# Tuning a minibinder against a flavodoxin-like protein

The binder covered a patch made of an acidic helix face, a loop bearing proline and phenylalanine, and the strand after that loop, with another helix at the rim. This surface belongs to a flavodoxin-like domain-containing protein from Eubacteriales, and the binder was an 80-residue miniprotein. All structures and effects on binding described here were computed, not measured.

Target sequence: MKIGIVYVSKTGNTEVAAEFIEDGILGKYPFIQVRTMDIREGEVDVEFLKECEAVIFGSPVYFTSMSWELKRWFDNSFRVNLQGKLGAAFVTAQSLTGGTDTAIMEMIRHMLVKGMLVYSGMSGKNRNHFQIGAMGMGKNLEASREELEAFGADVAEKTIEISRK

Starting binder: GIRMGLAKDGDGYEPKVRVFPDALALSEEEFLERLKAQARALVEMGLENPDLDMTEEDARKILRALIEMALAQFRARKAQ

Structure prediction before any mutation:
């Protein structure tokens, strides 16, 4: 089973959030092949993505939206068939003042257009965390570690569940 | 502690390790003993996993790789 984490990171915060998600997956499912792939560093392996059962997308929130680099990737990734794969989203933000839901939904709309099955994660279930996707707080990502790890594990569990039928 | 992963990658394997800061409180000897025990347990689980198609020779190579990778991280961070 293969899970890709495709993200944009400018200050390192989204990279650390992606690592926490990877840690959560491996902590529960150590035999899943997980790769974090930074778009800005040219790390996106298209052949690996084609083989993934799930792809998790991540971006910092800029002006209520995903990064322009992630948007560009979505617009230009016609060579990557994501149809039928599980999709999930996370963001990093400097504050709780808003715009995170907007950015996540923007990413989700792209995943839906690509024919992905979108999973919200376990967000909103009797915890003080997001209702859709996941967020890391840029000023204190360590405080978001457990929630981001749980999000990764939850996406992996759902991926296994739907892969069995 | 220590986080470990082990996946099949084509005809080979992709071992992964991450040494967390709390593990740096251990002496190198204590760390190595814990590392060997944890890596051995993962590799034994991998031998029992039919999806990995792992041989005994694969297990020995993977065990060595996990130990070397984690020890290298520990030493690099201790040297600060």
């Amino acid at each position: 089973m293969k899970i890709g984490i495709v993200y944009v990171s400018k200050t390192g915060n989204t990279e650390v959030a992606a690592e926490f998600i990877e840690d959560g997956i491996l902590g529960k499912y150590p035999f899943i092949q997980v790769r974090t792939m930074d778009i800005r560093e040219g790390e996106v392996d298209v052949e690996f993505l084609k083989e993934c059962e799930a792809v998790i997308f991540g971006s910092p929130v800029y002006f209520t939206s995903m990064s322009w680099e992630l948007k560009r990737w979505f617009d230009n990734s016609f060579r990557v068939n994501l149809q039928g794969k599980l999709g999930a989203a996370f963001v990093t933000a400097q504050s709780l003042t808003g715009g995170t839901d907007t950015a996540i939904m923007e990413m989700i709309r792209h995943m839906l257009v690509k024919g992905m099955l979108v999973y919200s994660g376990m967000s909103g279930k009797n915890r003080n965390h997001f209702q859709i996707g996941a967020m890391g707080m840029g000023k204190n990502l360590e405080a978001s570690r457990e929630e981001l790890e749980a999000f990764g594990a939850d996406v992996a569990e759902k991926t296994i569940e739907i892969s069995r039928k | 502690g220590i986080r470990m992963g082990l996946a099949k990658d084509g005809d080979g394997y992709e071992p992964k390790v991450r040494v967390f800061p709390d593990a740096l409180a251990l002496s190198e000897e204590e760390f190595l003993e814990r590392l060997k025990a944890q890596a051995r347990a993962l590799v034994e689980m991998g031998l029992e996993n039919p999806d990995l198609d792992m041989t005994e020779e694969d297990a020995r190579k993977i065990l060595r790789a996990l130990i070397e990778m984690a020890l290298a991280q520990f030493r690099a961070r201790k040297a600060q």

In the starting model, binder R3, K16 and R18 faced the target helix carrying E19, E22 and D23. Binder L6, L42, M45 and L52 gathered around target F31, while binder D9 and E14 met target Q33 and R35. A script chose the swaps, each time building on the best design so far. Swaps always refer to binder positions.

## 1. R64A/E68Q

R64 and E68 sat in the binder's third helix, and neither kept a steady contact with the target. Replacing them was predicted to boost binding greatly, and both swaps were carried forward.

A64 and Q68 had no lasting contacts either, although binder R3 now also rested against target D23. That small change does not readily explain so large a gain.

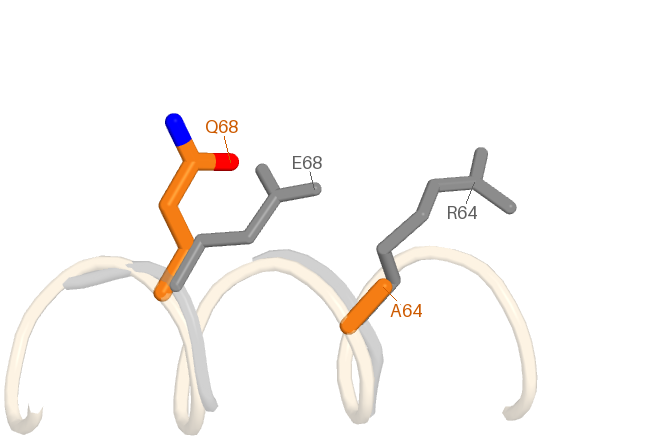
R64A/E68Q, with old side chains in gray and new ones in orange; target residues, blue in the close-ups, are too distant to appear here. Each close-up shows one of several predicted models, with close polar atoms joined by dashes; the text follows the consensus of the predictions, so the two can differ.

## 2. D9R/L42E

D9, on the binder's first strand, hydrogen-bonded to target Q33 and formed a salt bridge with R35. L42, in its second helix, lay against target P30 and F31. Predicted affinity fell sharply, and the variant was dropped.

The binder could not be placed reliably, leaving no new contacts to inspect. Arginine probably repelled target R35, and glutamate would put a charge against a nonpolar loop. Either might have been enough.

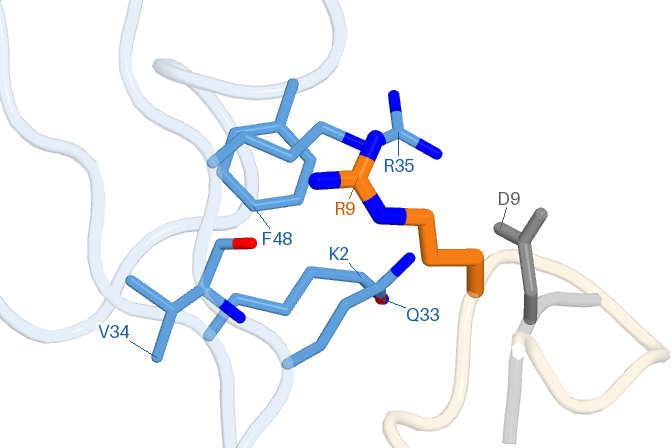
D9R overlaid on the earlier pose, near target Q33, V34 and R35.

## 3. R3H/A7L

On the first strand, R3 hydrogen-bonded to the backbone of target D23 and lay along D23, L26 and G27, while binder A7 touched target Q33. The pair was predicted to be very damaging and was not kept.

No dependable binding mode emerged. Histidine may have lacked arginine's reach, or leucine may have crowded a spot that suited alanine.

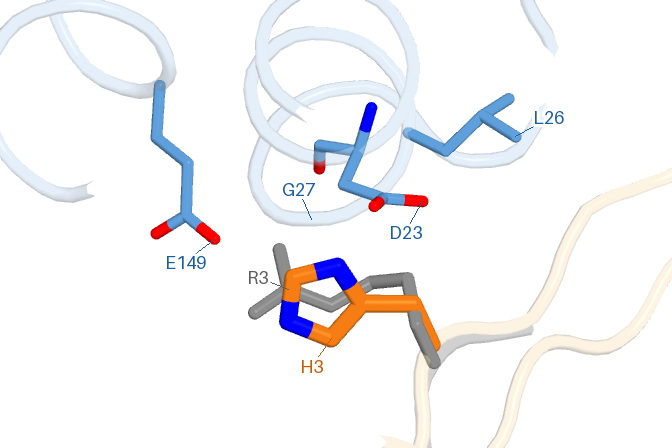
R3H beside target D23, L26, G27 and E149.

## 4. K16I/N49D

K16, on the second strand, formed a salt bridge with target E22, leaned on L26 and hydrogen-bonded to the backbone of V34. Binder loop residue N49 only grazed target F31. These swaps were expected to hurt badly, so the best design so far stayed unchanged.

The modelled placement was uncertain. Isoleucine can supply nonpolar contact but cannot replace lysine's charged, hydrogen-bonding tip. That makes K16I the likelier cause, although aspartate near target F31 could also have been costly.

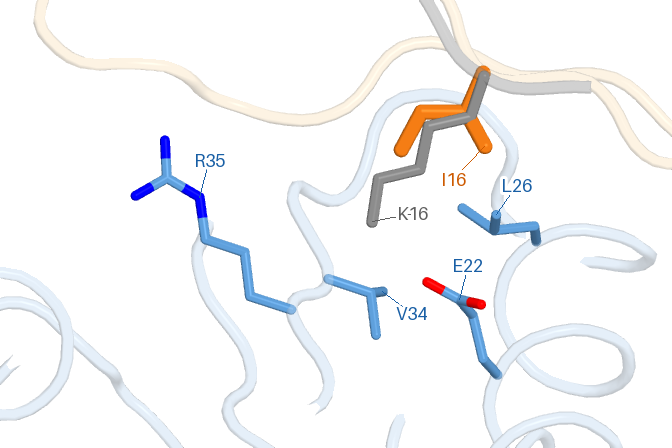
K16I superimposed on the earlier pose, with target E22, L26, V34 and R35.

## 5. E14S/R18A

Both swaps fell on the second strand, where E14 engaged target Q33 and R35, and binder R18 formed salt bridges with target E19, E22 and D23. The result was a steep fall in predicted affinity, and the variant was set aside.

It had no convincing docked arrangement. Serine and alanine are short and neutral, so charge pairing was presumably lost at both the target's strand and its helix.

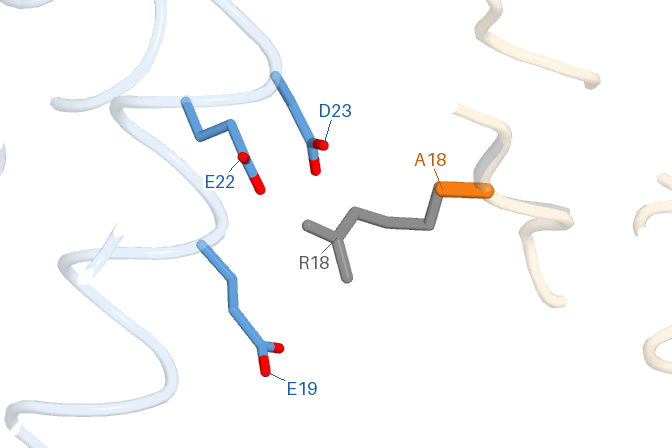
R18A laid onto the earlier pose, facing target E19, E22 and D23.

## 6. L6N/D9S

L6, on the first strand, made a backbone-to-backbone hydrogen bond with target P30 and nestled against F31. Binder D9 held target Q33 and R35. Together the swaps were predicted to diminish binding severely, and neither was retained.

The complex was too uncertain to yield contacts. Asparagine is probably a poor partner for the ring of target F31, and serine cannot reproduce aspartate's salt bridge.

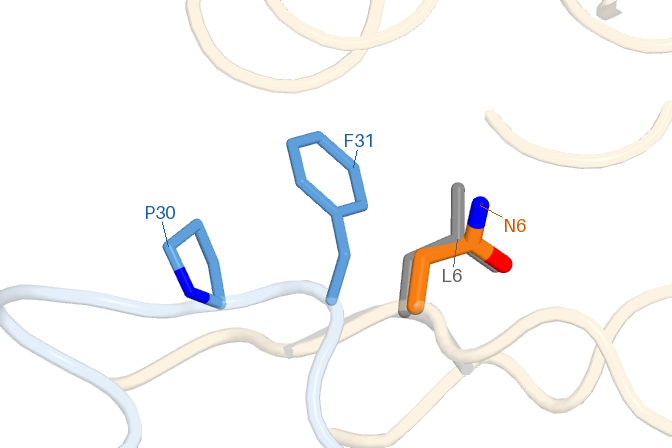
L6N next to target P30 and F31.

## 7. L6T/F20Y

This variant changed L6, the partner of target P30 and F31, along with F20, a binder loop residue resting on target D23. Predicted affinity fell a long way, so it was discarded.

The modelled contacts looked reasonable nonetheless. T6 kept the backbone bond to target P30 and still touched F31. Y20 hydrogen-bonded to target D23 and lay against D23 and R145, and binder R3 gained a salt bridge with target E149. These contacts do not explain the loss, though threonine may have covered the aromatic ring less well than leucine.

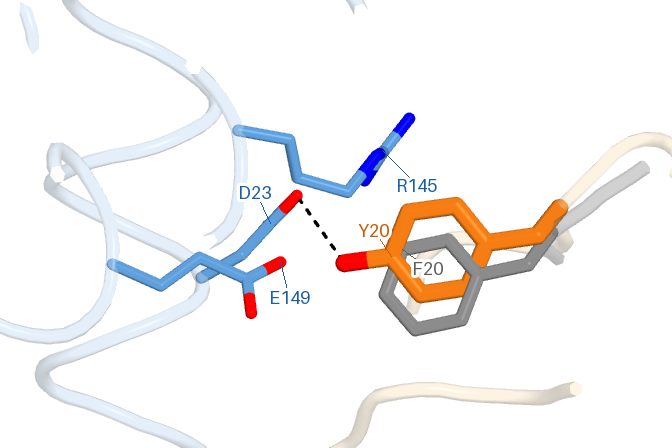
F20Y with target D23, R145 and E149.

## 8. R3M/D9E

Binder R3 stretched across target D23, L26 and G27, and binder D9 paired with target Q33 and R35. Swapping both was expected to hurt substantially, and the original residues stayed.

No trustworthy pose was found. Methionine is long but cannot donate arginine's hydrogen bond. Glutamate preserves the charge at position 9, but its extra length might have misaligned it.

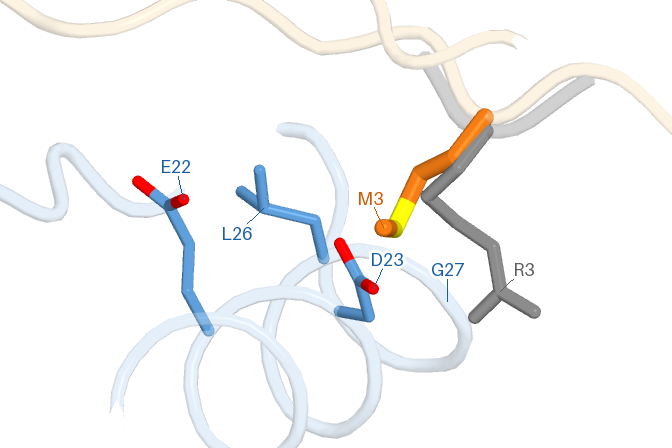
R3M overlaid on the earlier pose, alongside target E22, D23, L26 and G27.

## 9. I2M/P15L

I2 on the first strand and P15 on the second had no persistent contact with the target. The combination was predicted to be advantageous and became part of the best design so far.

Neither new side chain engaged the target steadily, but binder E14 added packing against target Q33. Proline lacks a backbone NH and often distorts strands, so leucine may have steadied the segment bearing binder E14 and K16. The swaps were not tested separately, so this remains a guess.

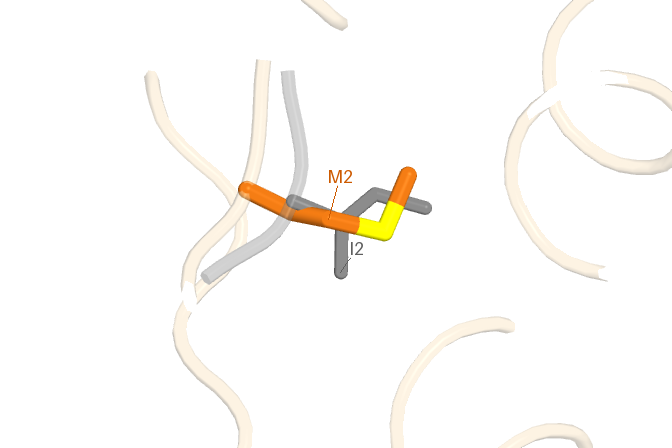
I2M, with no target residue near enough to be drawn.

## 10. G5W/M45Y

G5, on the first strand, lightly brushed target L26 and P30, while M45 in the binder's second helix pressed against target F31. A large drop in predicted affinity ruled this variant out.

The binder found no well-defined position. Glycine may have let the strand approach the target closely, leaving no room for tryptophan. A rigid tyrosine could also have disturbed the cluster around target F31.

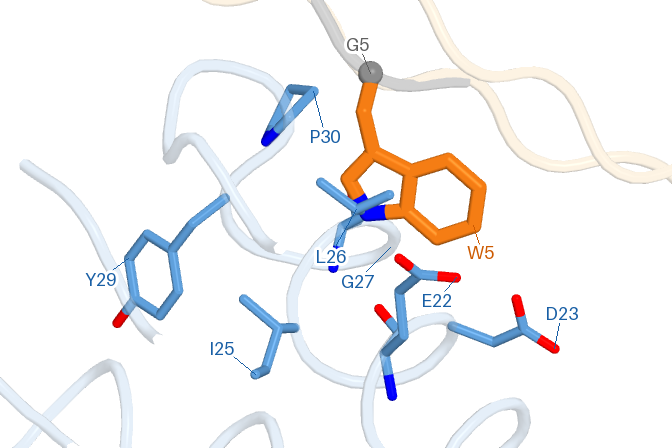
G5W placed on the earlier pose, among target residues including D23, L26, G27 and P30.

## 11. R3H/L52M

R3 contacted target D23, L26 and G27, and binder loop residue L52 touched target F31. This pair was predicted to diminish binding, plainly but less drastically than the earlier losses, and was not adopted.

M52 still reached target F31. H3 touched only target D23, having lost the backbone hydrogen bond and the contacts with L26 and G27, which points to the shorter side chain as the likely cost. Since R3H allowed a defined pose here, A7L may have added to the damage in variant 3, although the parent designs also differed.

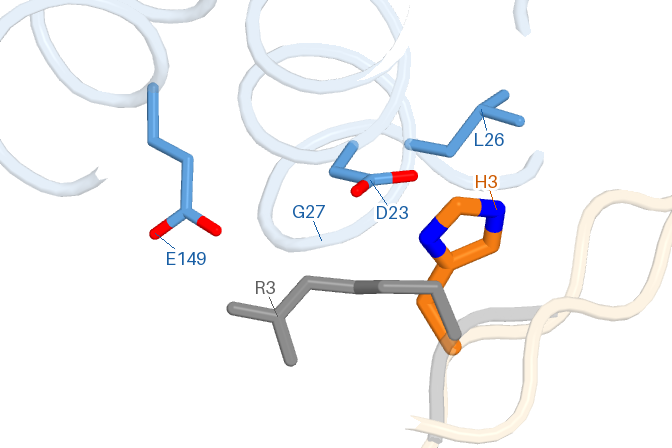
R3H shown with target D23, L26, G27 and E149.

## 12. R18T/L52A

Binder R18 bridged to target E19, E22 and D23, while binder L52 helped cover target F31. Shortening both was predicted to be highly damaging, and neither swap was kept.

T18 merely skimmed target D23, with the salt bridges gone, and A52 made no steady contact. Electrostatic and hydrophobic contacts were lost together, and both losses probably mattered.

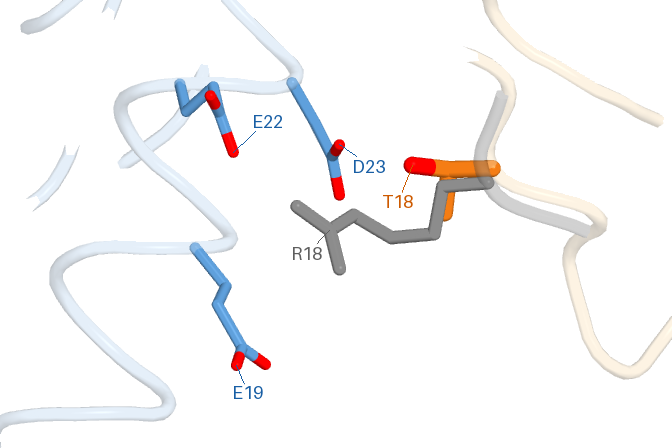
R18T opposite target E19, E22 and D23.

## 13. R3E/D9L

R3 donated a hydrogen bond to the backbone of target D23, and binder D9 complemented target R35 and Q33. With these swaps predicted affinity fell heavily, leaving the best design so far in place.

The prediction did not settle on a credible complex. Glutamate would probably be repelled by the acidic target helix, while leucine offers no charge or side-chain hydrogen bond to the target strand.

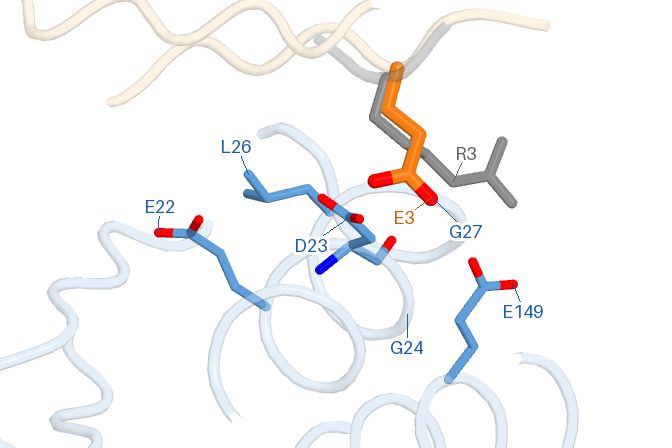
R3E mapped onto the earlier pose, near target E22, D23, L26, G27 and E149.

## 14. L6F/L42Y

Both leucines met the target loop at P30 and F31. Turning them into aromatics was expected to hurt a great deal, so the leucines remained.

F6 kept its backbone bond and touched target P30 and F31. Y42 hydrogen-bonded to the backbone of target G27 and touched P30, but no longer F31. Binder M45 also shifted from target F31 to P30, and binder D9 lost its salt bridge with target R35. The larger rings seem to have rearranged the cluster at a cost that the new hydrogen bond could not repay.

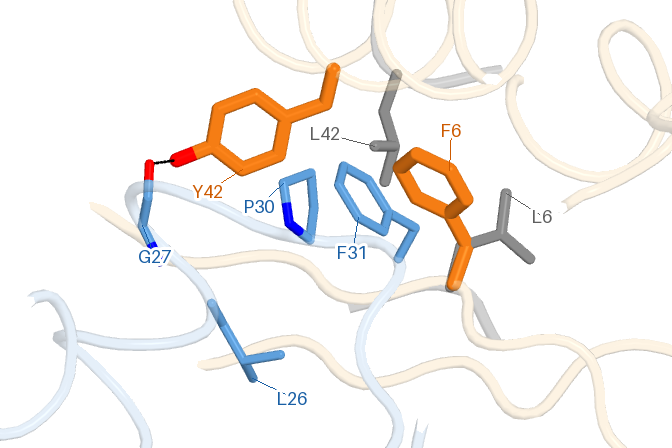
L6F/L42Y around target L26, G27, P30 and F31.

## 15. G5Y/E14G

G5 made only glancing contact with target L26 and P30. Binder E14 packed against and hydrogen-bonded to target Q33, and paired with R35. The swaps were predicted to diminish binding greatly and were abandoned.

No reliable placement resulted. As with tryptophan, a ring at position 5 may have been too bulky. Glycine at position 14 also removed a charged contact and may have loosened the strand.

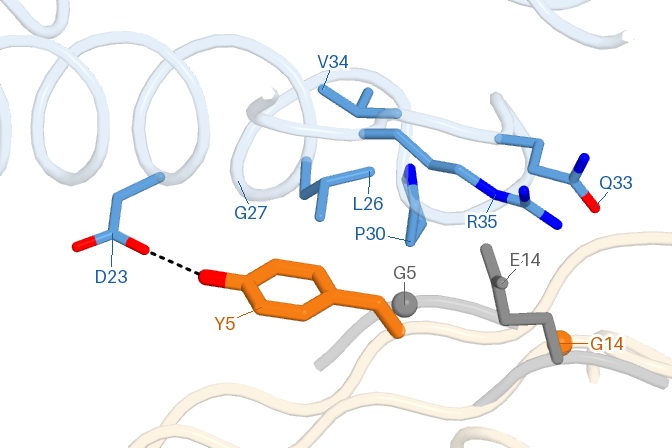
G5Y/E14G with target residues including L26, P30, Q33 and R35.

## 16. F20L/N49H

In the binder's loops, F20 rested on target D23 and N49 scarcely reached target F31. Predicted affinity rose, and both swaps were kept.

H49 now packed against target F31. L20 only grazed target D23 and R145, but neighbouring binder P21 gained contact with target R145. Histidine may have extended the cover over the aromatic ring, while leucine may have let the adjacent helix settle closer. Their contributions could not be separated.

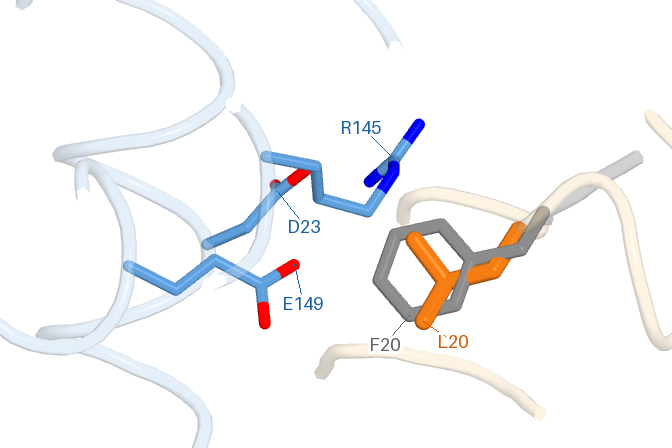
F20L near target D23, R145 and E149.

## What this target wants from a binder

Variant 16 was the best design overall. It carried I2M/P15L/F20L/N49H/R64A/E68Q and was predicted to bind far better than the start, with a confidently modelled interface in which binder R3 also formed a salt bridge with target E149.

Final binder: GMRMGLAKDGDGYELKVRVLPDALALSEEEFLERLKAQARALVEMGLEHPDLDMTEEDARKILAALIQMALAQFRARKAQ

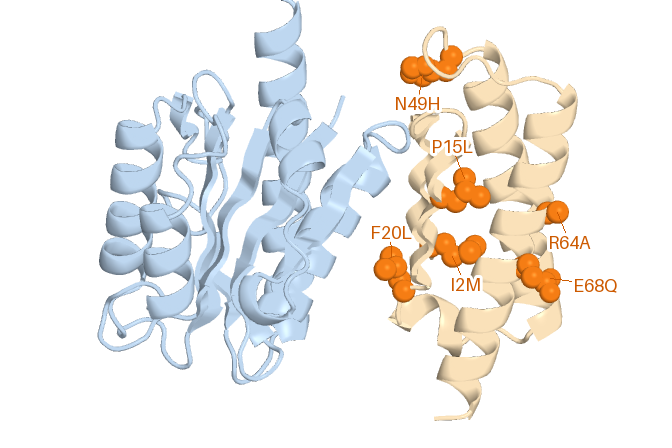
The whole final complex, with the target in pale blue, the binder in pale orange and side chains that differ from the start as orange spheres.

The predictions favored keeping the central contacts and making swaps at the rim or away from the interface. Because all swaps came in pairs, the preferences of single positions are inferences.

Against the target's acidic helix, they favored long, positive side chains at binder R3, K16 and R18. Against target Q33 and R35, they favored the acidic binder residues D9 and E14, with a small A7 nearby. Around target F31, the preferred cover was aliphatic, from binder L6, L42, M45 and L52, with H49 at the edge and the backbone of L6 bonded to target P30. At the rim, binder P21 met target R145, with leucine beside it at position 20.

The changes to avoid, by these predictions, were removing or reversing the matched charges, putting bulky residues at binder positions 5 or 7, and making the aliphatic cluster polar, smaller or aromatic. An added hydrogen bond was not enough to raise predicted affinity when that cluster was altered at the same time.